# Side-chain swaps in a minibinder against FlgF

The target is the flagellar basal-body rod protein FlgF from Gemmatimonadaceae.

Target sequence: MPGPVQNNGLSSAASALQMLERKQQVLANNLANASTRGFKAETTFARMMGNQLAKADTAIDLTPGTLTETHNSLDLALEGDGFFVVDTPAGERFVRNGNFRLDANRHLTDEQGNPVLGENGAISLPQGTIEVDATGLITVNGKPQQRLRVERVASGTDLEHEGGTRFIPDASRQVIPPTERTVKQGFLEESNVNPMSAMTEMLTVLHRYGAAQQTLSTIDAVRGIAVTDLAKPV

Starting binder sequence: SDQEEFKGLSPEEQEKINKELEKKTKEFMEEVKGYSKEQMEETLKALRKAAKERAGSIPPAGFIKFLIAFVEAEKKK

Computed backbone of the complex, before any changes:
């Protein structure tokens, strides 16, 4: 059954504006993370709630970001699909950001101090030259230590994420065999956000809702301030 | 307010405004890449004021917040 007849246009218009506001928020959040290592852009879509279409939701764009060489032996990236696994107080999380470090006890951790997981759990490394091969096997001074755990999910686009670059694993998680992954030491994966694409999507919103003229006046006003106000004597 | 003026325009006039907005937005984003951190902070102050003034106008306010996100990201690096 369609909704009640007295579910008027104001209720439908309010829902449309909320979904629009959500899309604009997602675009702005993506852009704010254009330089965040391992960040995956979000997209919006409408989701049915019972027999109503009125709920905005998000999906993750898992398109690989560019790999950039950093020359740091603890910076790791994945060439291809998959995630590194870290152990947080809220449970295991998947990450694409491989900016790892050794803490005071020589545990391999992410930037927040969460242990990075290998095949045998948390990874501790003795002092020495650390090398990581394409399968994720860590050796120190030529002696094997532990292999990084790298996992995938059946459909990553529905994967929930937490605080930027961490993703919550779902029941479809599977370990990627060592021969089917490629770990690159000395590299980090950049965000997959394209600022110009995000701008184009935002402008499409403004065009659809007839807001372009108001936005022109704002841009004109703001562009003048940076040159004019800073040139004035204090 | 200004939304009603846009709706009264011919399709050709609407397209001209949209292309001008696209052009000016691209120019602004390129200009910001060359700003000093002081210039970026003054730009952010102006954008935040504009966002507050348009808080009830969702598409314009959302676009201004998008520009804020861009300038903040450039300011960090």

Every structure and every effect on binding described here is predicted by computation, not measured.

## Binder helix 2 and the start of helix 4

The first mutant, M29I, changes binder Met29, which lies in helix 2 against target Met199. The swap is computed to be unfavorable, and the starting design remains the current lead. The mutant cannot be placed reliably on the target, so its contacts are unknown. A branched isoleucine may lack the reach and flexibility that let methionine settle on this nonpolar surface.

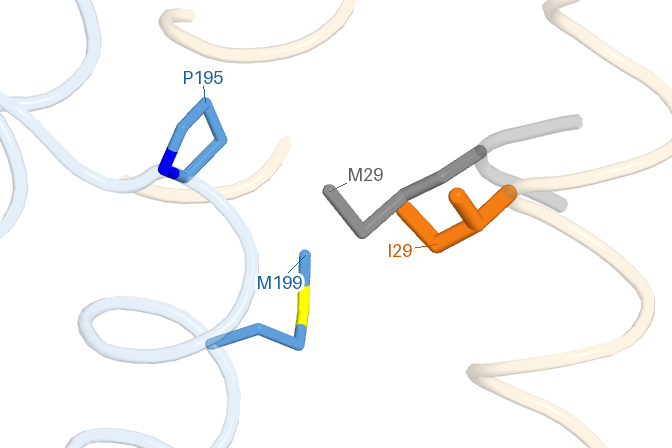
Binder swap M29I near target Pro195 and Met199, with the old side chain in gray, the new one in orange and target residues in blue. Each close-up shows one of several predicted models, with close polar atoms joined by dashes; the text counts only contacts that most of the models share.

K26A+F28V+I58V shortens three binder side chains. In helix 2, Lys26 contacts target Met199 and Phe28 covers target Val222 and Arg223; in helix 4, Ile58 meets target Leu17 and Glu21. The computed effect is unfavorable. Binder Ala26 only grazes Met199, Val28 keeps just Arg223, and Val58 keeps just Glu21. Binder Ala46 and Phe63 also lose target Val222 and Leu203, respectively. Thinner hydrophobic packing is the likely cost, though no single swap can be blamed.

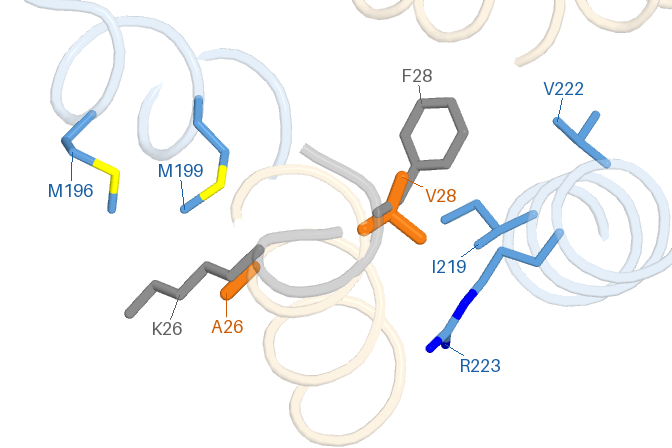
Binder swaps F28V and K26A with target Met196, Met199, Ile219, Val222 and Arg223.

P59W replaces binder Pro59, which sits early in helix 4 against target Leu20 and Tyr209 and hydrogen-bonds through its backbone to target Gln24. This mutant is computed to be strongly unfavorable, and no dependable complex emerges. The large indole may crowd the site, and proline may also help shape the first turn of the helix.

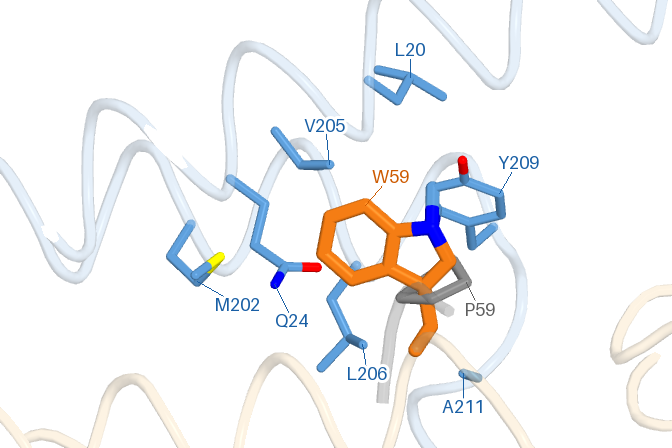
Binder swap P59W among target residues including Leu20, Gln24, Leu206 and Tyr209.

## Around the target stretch from Gln214 to Ala226

In L47I+R54M+S57A, the binder residues replaced are Leu47 of helix 3, which touches target Val222; Arg54 of the same helix, which lies on target Gln214 and hydrogen-bonds to target Thr218; and loop residue Ser57, which brushes Gln214. The combination is computed to be strongly unfavorable. Its position on the target is uncertain, so the contacts cannot show which swap is responsible.

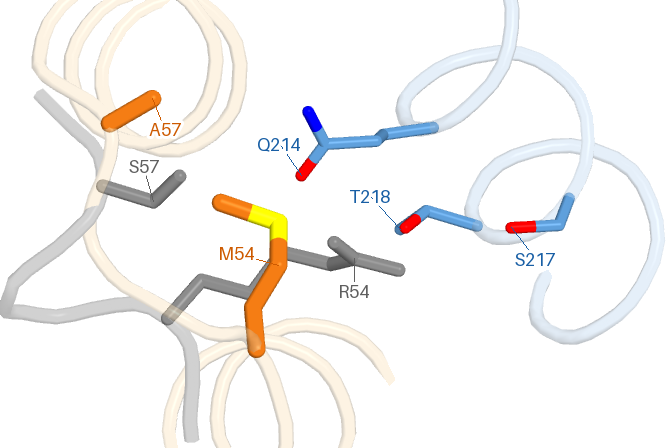
Binder swaps R54M and S57A, overlaid on the earlier design's pose, with target Gln214, Ser217 and Thr218.

Binder Tyr35, in the loop after helix 2, makes only glancing contact with target Ala226. Its swap Y35Q is computed to be about neutral and is not kept. Gln35 has no lasting partner on the target, while binder Asp2 gains a hydrogen bond to target Gln214 and binder Phe63 loses target Leu203. The tyrosine ring appears to contribute little.

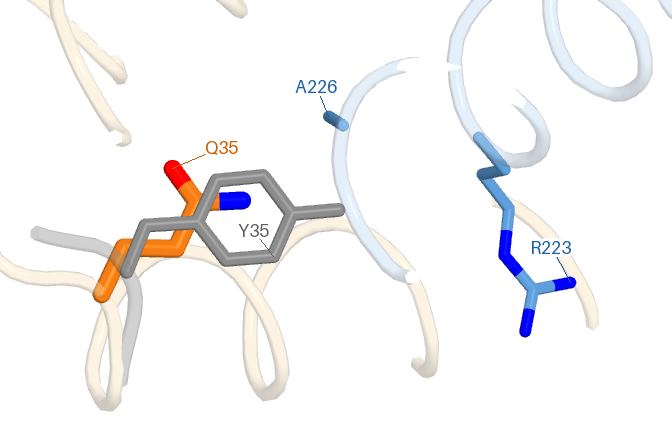
Binder swap Y35Q near target Arg223 and Ala226.

E31D+I58F+F63Q alters binder Glu31, which forms a salt bridge from helix 2 to target Arg223, and binder Ile58, beside target Leu17 and Glu21. It also replaces Phe63 of binder helix 4, nestled among target Met202, Leu203, Leu206, Thr215 and Ile219. The computed outcome is strongly unfavorable, with no trustworthy bound structure. A polar glutamine in that largely hydrophobic site is a plausible cause, but its effect is not isolated.

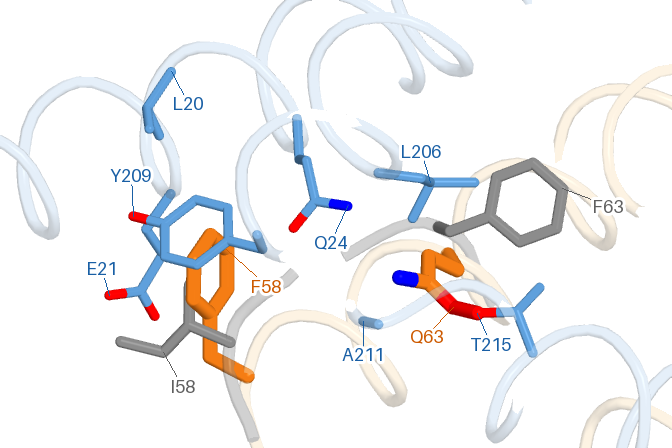
Binder swaps F63Q and I58F with target residues including Glu21, Leu206 and Thr215.

F28D puts an aspartate where the ring of binder Phe28 rests on target Val222 and Arg223. It is computed to be unfavorable, and the binding mode is unresolved. Although a carboxylate could in principle pair with the arginine, it probably cannot make up for the lost nonpolar surface.

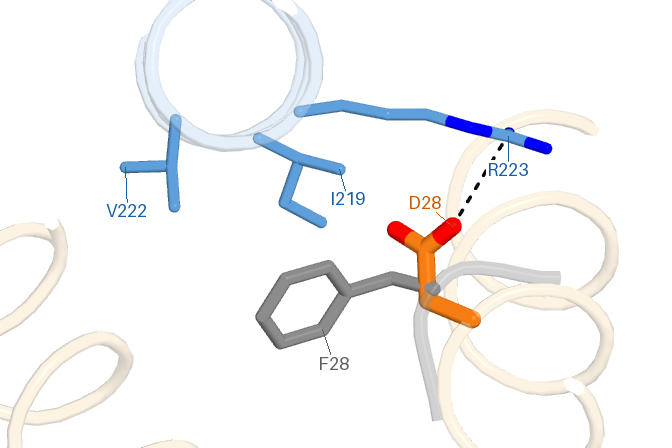
Binder swap F28D facing target Ile219, Val222 and Arg223.

S57N changes the binder loop just before helix 4, where Ser57 scarcely reaches target Gln214. The swap is computed to be favorable, and this mutant becomes the current lead. Binder Asn57 now hydrogen-bonds to Gln214. Its slightly longer amide side chain seems to span a gap that the serine hydroxyl leaves open.

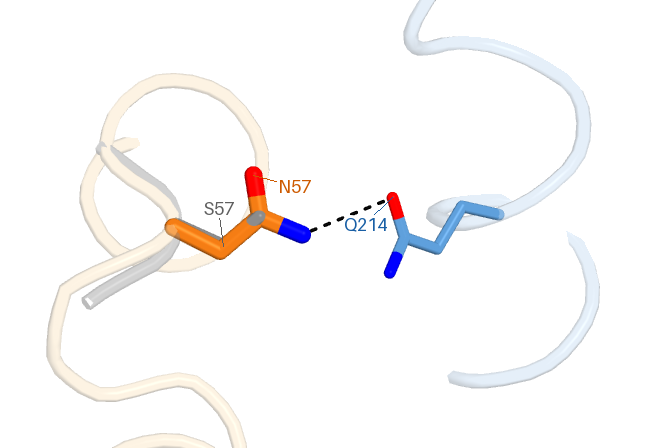
Binder swap S57N beside target Gln214.

## Binder helix 4 and the salt bridges of helix 2

P60E+G62W+F63L falls entirely within binder helix 4. Pro60 contacts target Ala211 and Gln214 in the starting design, Gly62 lightly touches target Gln24 and Met202, and Phe63 sits against target Met202, Leu206, Thr215 and Ile219. Relative to the current lead, the mutant is computed to be strongly unfavorable.

Binder Glu60 hydrogen-bonds to target Thr218, and binder Trp62 spreads over target Leu20, Gln24, Met202, Val205 and Leu206, but binder Leu63 retains only Leu206 and Thr215. The whole binder shifts, so that its C-terminal end gains contacts with target Ala32 while its Ile17 and Leu21 give up contacts with target Gln213, Leu203 and Ala212. New contacts apparently do not compensate for disturbing the existing fit.

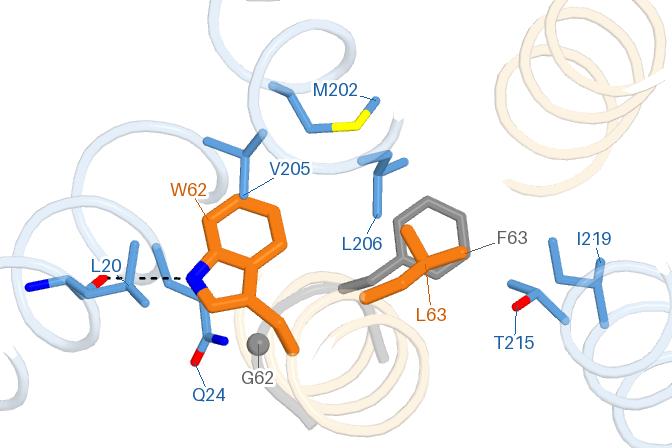
Binder swaps F63L and G62W with target residues including Leu20, Gln24, Met202, Leu206 and Ile219.

K24H+S36F+Q39V involves binder Lys24 in helix 2, which lies along target Leu216 and pairs with target Asp220. Binder Ser36, in a loop, has no stable target contact, and binder Gln39 in helix 3 touches target Leu230. Together the swaps are computed to be strongly unfavorable. No reliable complex is available to explain this, although histidine, being shorter and mostly uncharged, would be unlikely to preserve the salt bridge.

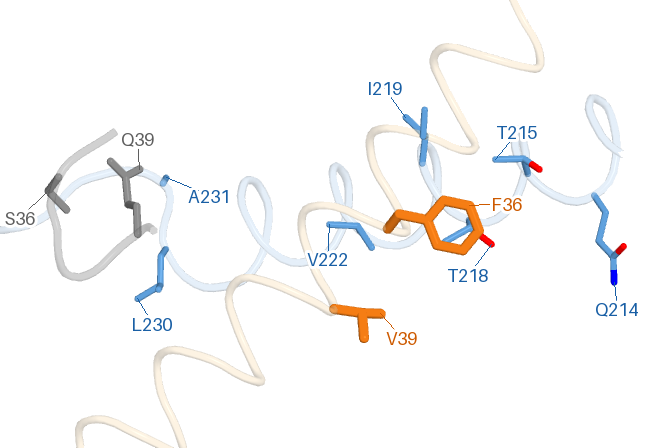
Binder swaps S36F and Q39V, overlaid on the earlier design's pose, with target residues including Val222, Leu230 and Ala231.

Q3D+E31D+A69K changes binder Gln3 in helix 1, which has no persistent target contact; binder Glu31, paired with target Arg223; and binder Ala69 in helix 4, set against target Ala28 and Ala32. The result is computed to be unfavorable. Asp3 remains free, Asp31 keeps the salt bridge, and Lys69 still touches both alanines. Apart from binder Lys24 leaving target Leu216, little changes, and the contacts do not clearly explain the outcome.

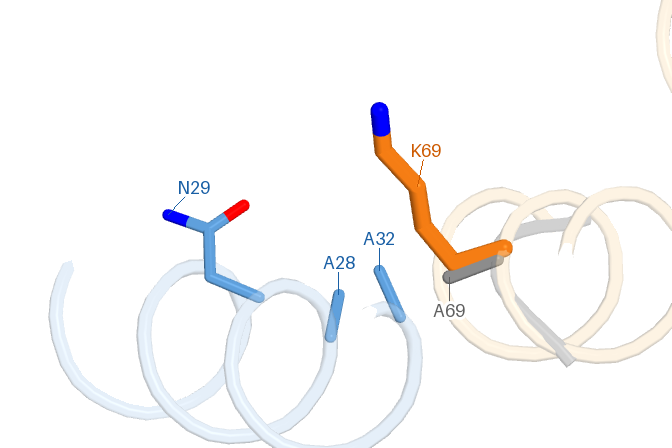
Binder swap A69K beside target Ala28, Asn29 and Ala32.

## Around the target stretch from Leu203 to Gln214

N18M replaces binder Asn18 in helix 2, which touches and hydrogen-bonds to target His207. Computed to be favorable, the swap joins S57N in the current lead. Binder Met18 gives up the hydrogen bond but stays against His207 and extends to target Leu203. Binder Gln3 gains contact with target Tyr209, including a hydrogen bond to its backbone, and binder Phe6 reaches His207, while binder Arg54 and Pro60 lose some contact with target Gln214. Covering the leucine with a flexible nonpolar chain probably outweighs the lost polar interaction.

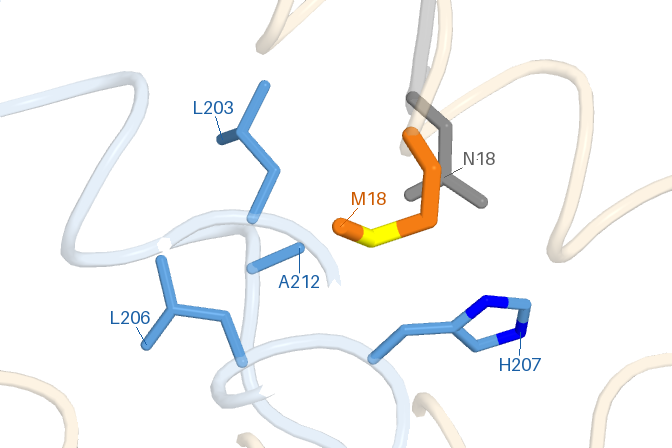
Binder swap N18M with target Leu203, Leu206, His207 and Ala212.

D2V acts on binder helix 1. In the current lead, Asp2 contacts target Ala211, Gln213 and Gln214 and hydrogen-bonds to the backbone of both glutamines. The computed effect is unfavorable. Binder Val2 touches only Gln214, and binder Gln3 loses its hydrogen bond to target Tyr209, although binder Phe66 gains target Ala28. The likely problem is that a valine side chain offers the target backbone no hydrogen-bonding partner.

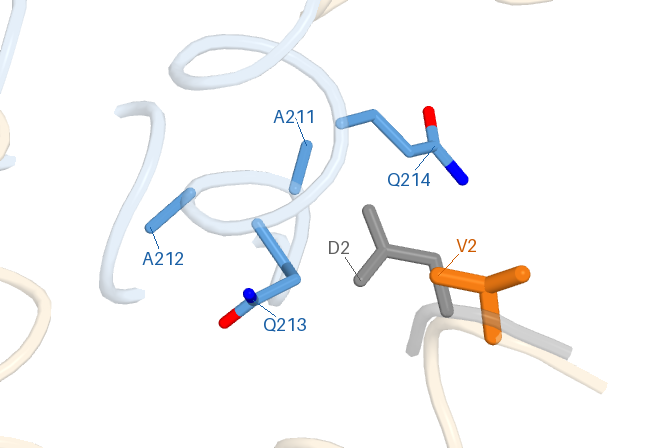
Binder swap D2V near target Ala211, Ala212, Gln213 and Gln214.

R54D+A69K+F70N reverses the charge of binder Arg54, next to target Gln214 and Thr218, and changes binder Ala69 and Phe70, which meet target Ala28 and Leu31, respectively. This mutant is computed to be strongly unfavorable and has no well-defined placement. Charged and polar groups may suit the target's alanine and leucine patch poorly, but Asp54 in the binder could also contribute.

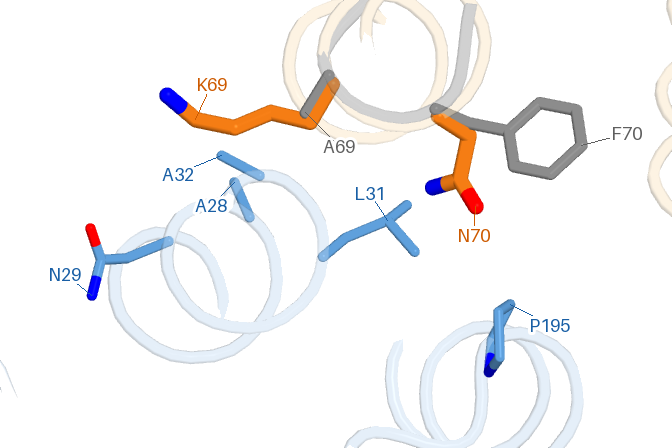
Binder swaps A69K and F70N, overlaid on the earlier design's pose, with target Ala28, Asn29, Leu31, Ala32 and Pro195.

L21F enlarges binder Leu21, which projects from helix 2 between target Leu203, Ala212, Thr215 and Leu216. On its own, this swap is computed to be strongly unfavorable, and the complex can no longer be modelled with confidence. Both side chains are hydrophobic, so shape is the probable issue: a rigid ring may not fit the space that leucine fills.

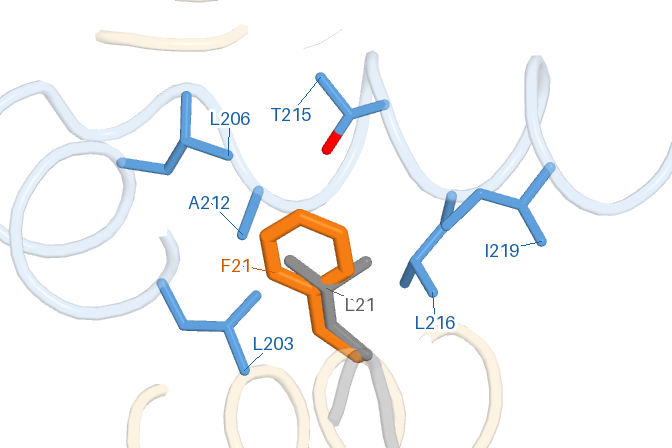
Binder swap L21F among target Leu203, Leu206, Ala212, Thr215, Leu216 and Ile219.

## Binder helices 3 and 4 and the C terminus

E31D+R54Y+P60V changes binder Glu31, the partner of target Arg223; binder Arg54, which contacts target Gln214 and hydrogen-bonds to target Thr218; and binder Pro60, now against target Tyr209. The set is computed to be favorable, and all three swaps enter the current lead.

Binder Asp31 preserves the salt bridge, Tyr54 rests on Thr218, and Val60 meets both Gln214 and Thr218. Binder Pro59 gains target Ala211, while binder Gln3 and Glu22 lose target Tyr209 and Met199, respectively. Closer packing around the threonine may explain the gain, but no swap is tested alone. E31D also occurs in two unfavorable mutants, which shows how little a combination reveals about any one member.

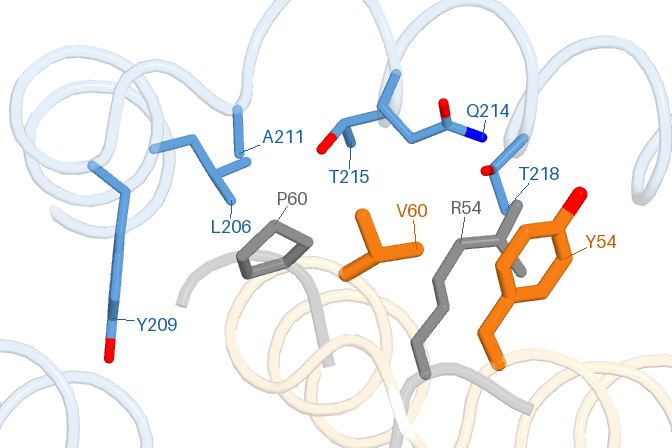
Binder swaps P60V and R54Y with target residues including Tyr209, Gln214 and Thr218.

P59Y replaces binder Pro59, which now touches target Tyr209 and Ala211 and still bonds through its backbone to target Gln24. Tyrosine is computed to be unfavorable here. It keeps Gln24 and Tyr209, adds target Leu20 and Glu21, and hydrogen-bonds to the backbone of target Leu17. However, the Ala211 contact disappears, and binder Ala69 loses target Ala28. As with tryptophan, a bulky ring may seat helix 4 less well than compact proline does.

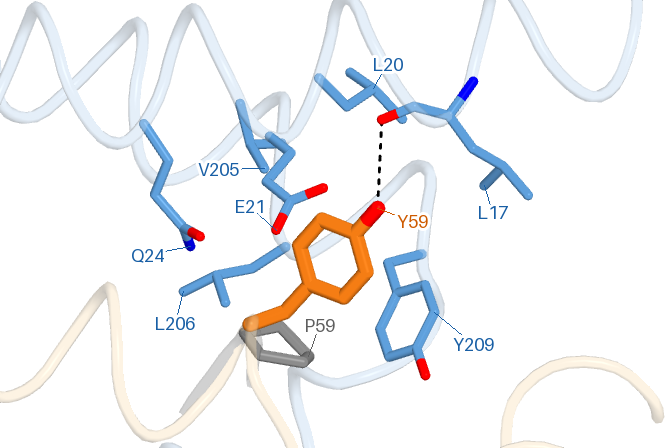
Binder swap P59Y with target residues including Leu17, Leu20, Glu21, Gln24 and Tyr209.

K77L changes the binder's C-terminal Lys77, which just skims target Ser35. The computed effect is essentially neutral, and the current lead is retained. Leu77 makes equally faint contact, suggesting that this position is too peripheral for its chemistry to matter much.

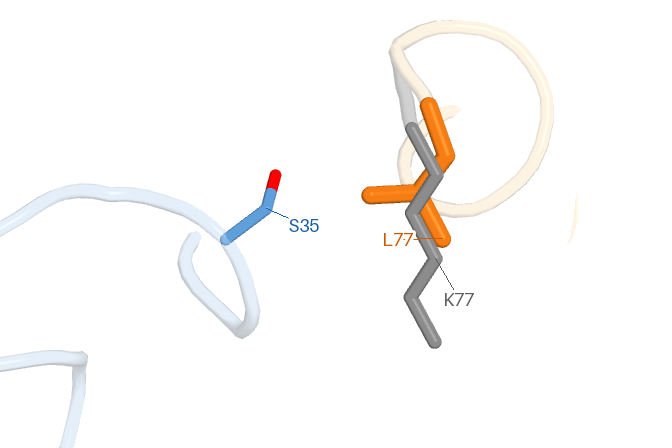
Binder swap K77L near target Ser35.

## The interface as a whole

The best design overall carries N18M+E31D+R54Y+S57N+P60V. It is computed to be far more favorable than the start, and its interface is predicted with confidence.

Final binder sequence: SDQEEFKGLSPEEQEKIMKELEKKTKEFMEDVKGYSKEQMEETLKALRKAAKEYAGNIPVAGFIKFLIAFVEAEKKK

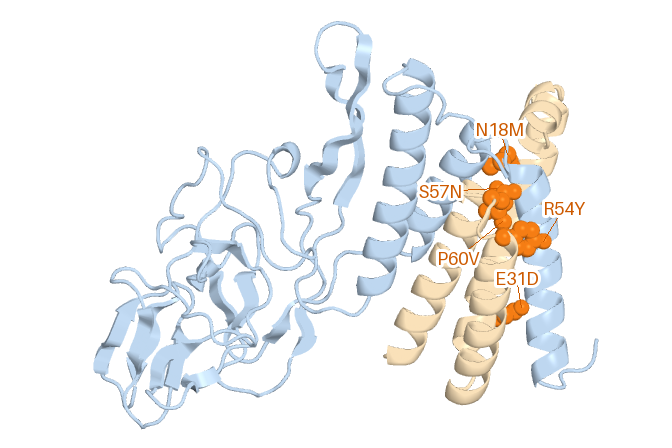
The final complex, with the target in pale blue, the binder in pale orange and the side chains that differ from the start as orange spheres.

The predictions favor a binder that covers the nonpolar surfaces of FlgF with closely fitted side chains from helices 2 and 4. In helix 2, single swaps support methionine at 18 against target Leu203 and His207, leucine at 21 between target Leu203 and Leu216, phenylalanine at 28 on target Arg223, and methionine at 29 on target Met199. In helix 4 they support proline at 59. Binder Phe63, Ala69 and Phe70 appear to suit their hydrophobic sites, on the weaker evidence of combined swaps, while binder Phe66 makes broad contact but is untested.

Around this core, the predictions favor polar groups that reach a partner: binder Asp2 at the backbone of target Gln213 and Gln214, and binder Asn57 at Gln214. The best design also keeps a positive charge opposite target Asp220 and negative charges opposite target Arg223. Binder Tyr54 and Val60, both on target Thr218, are favored as a set with Asp31.

The changes to avoid, by these predictions, are aromatic rings at binder positions 21 and 59, smaller or polar replacements for the interface phenylalanines, and added bulk that gains local contacts while displacing the rest of the binder.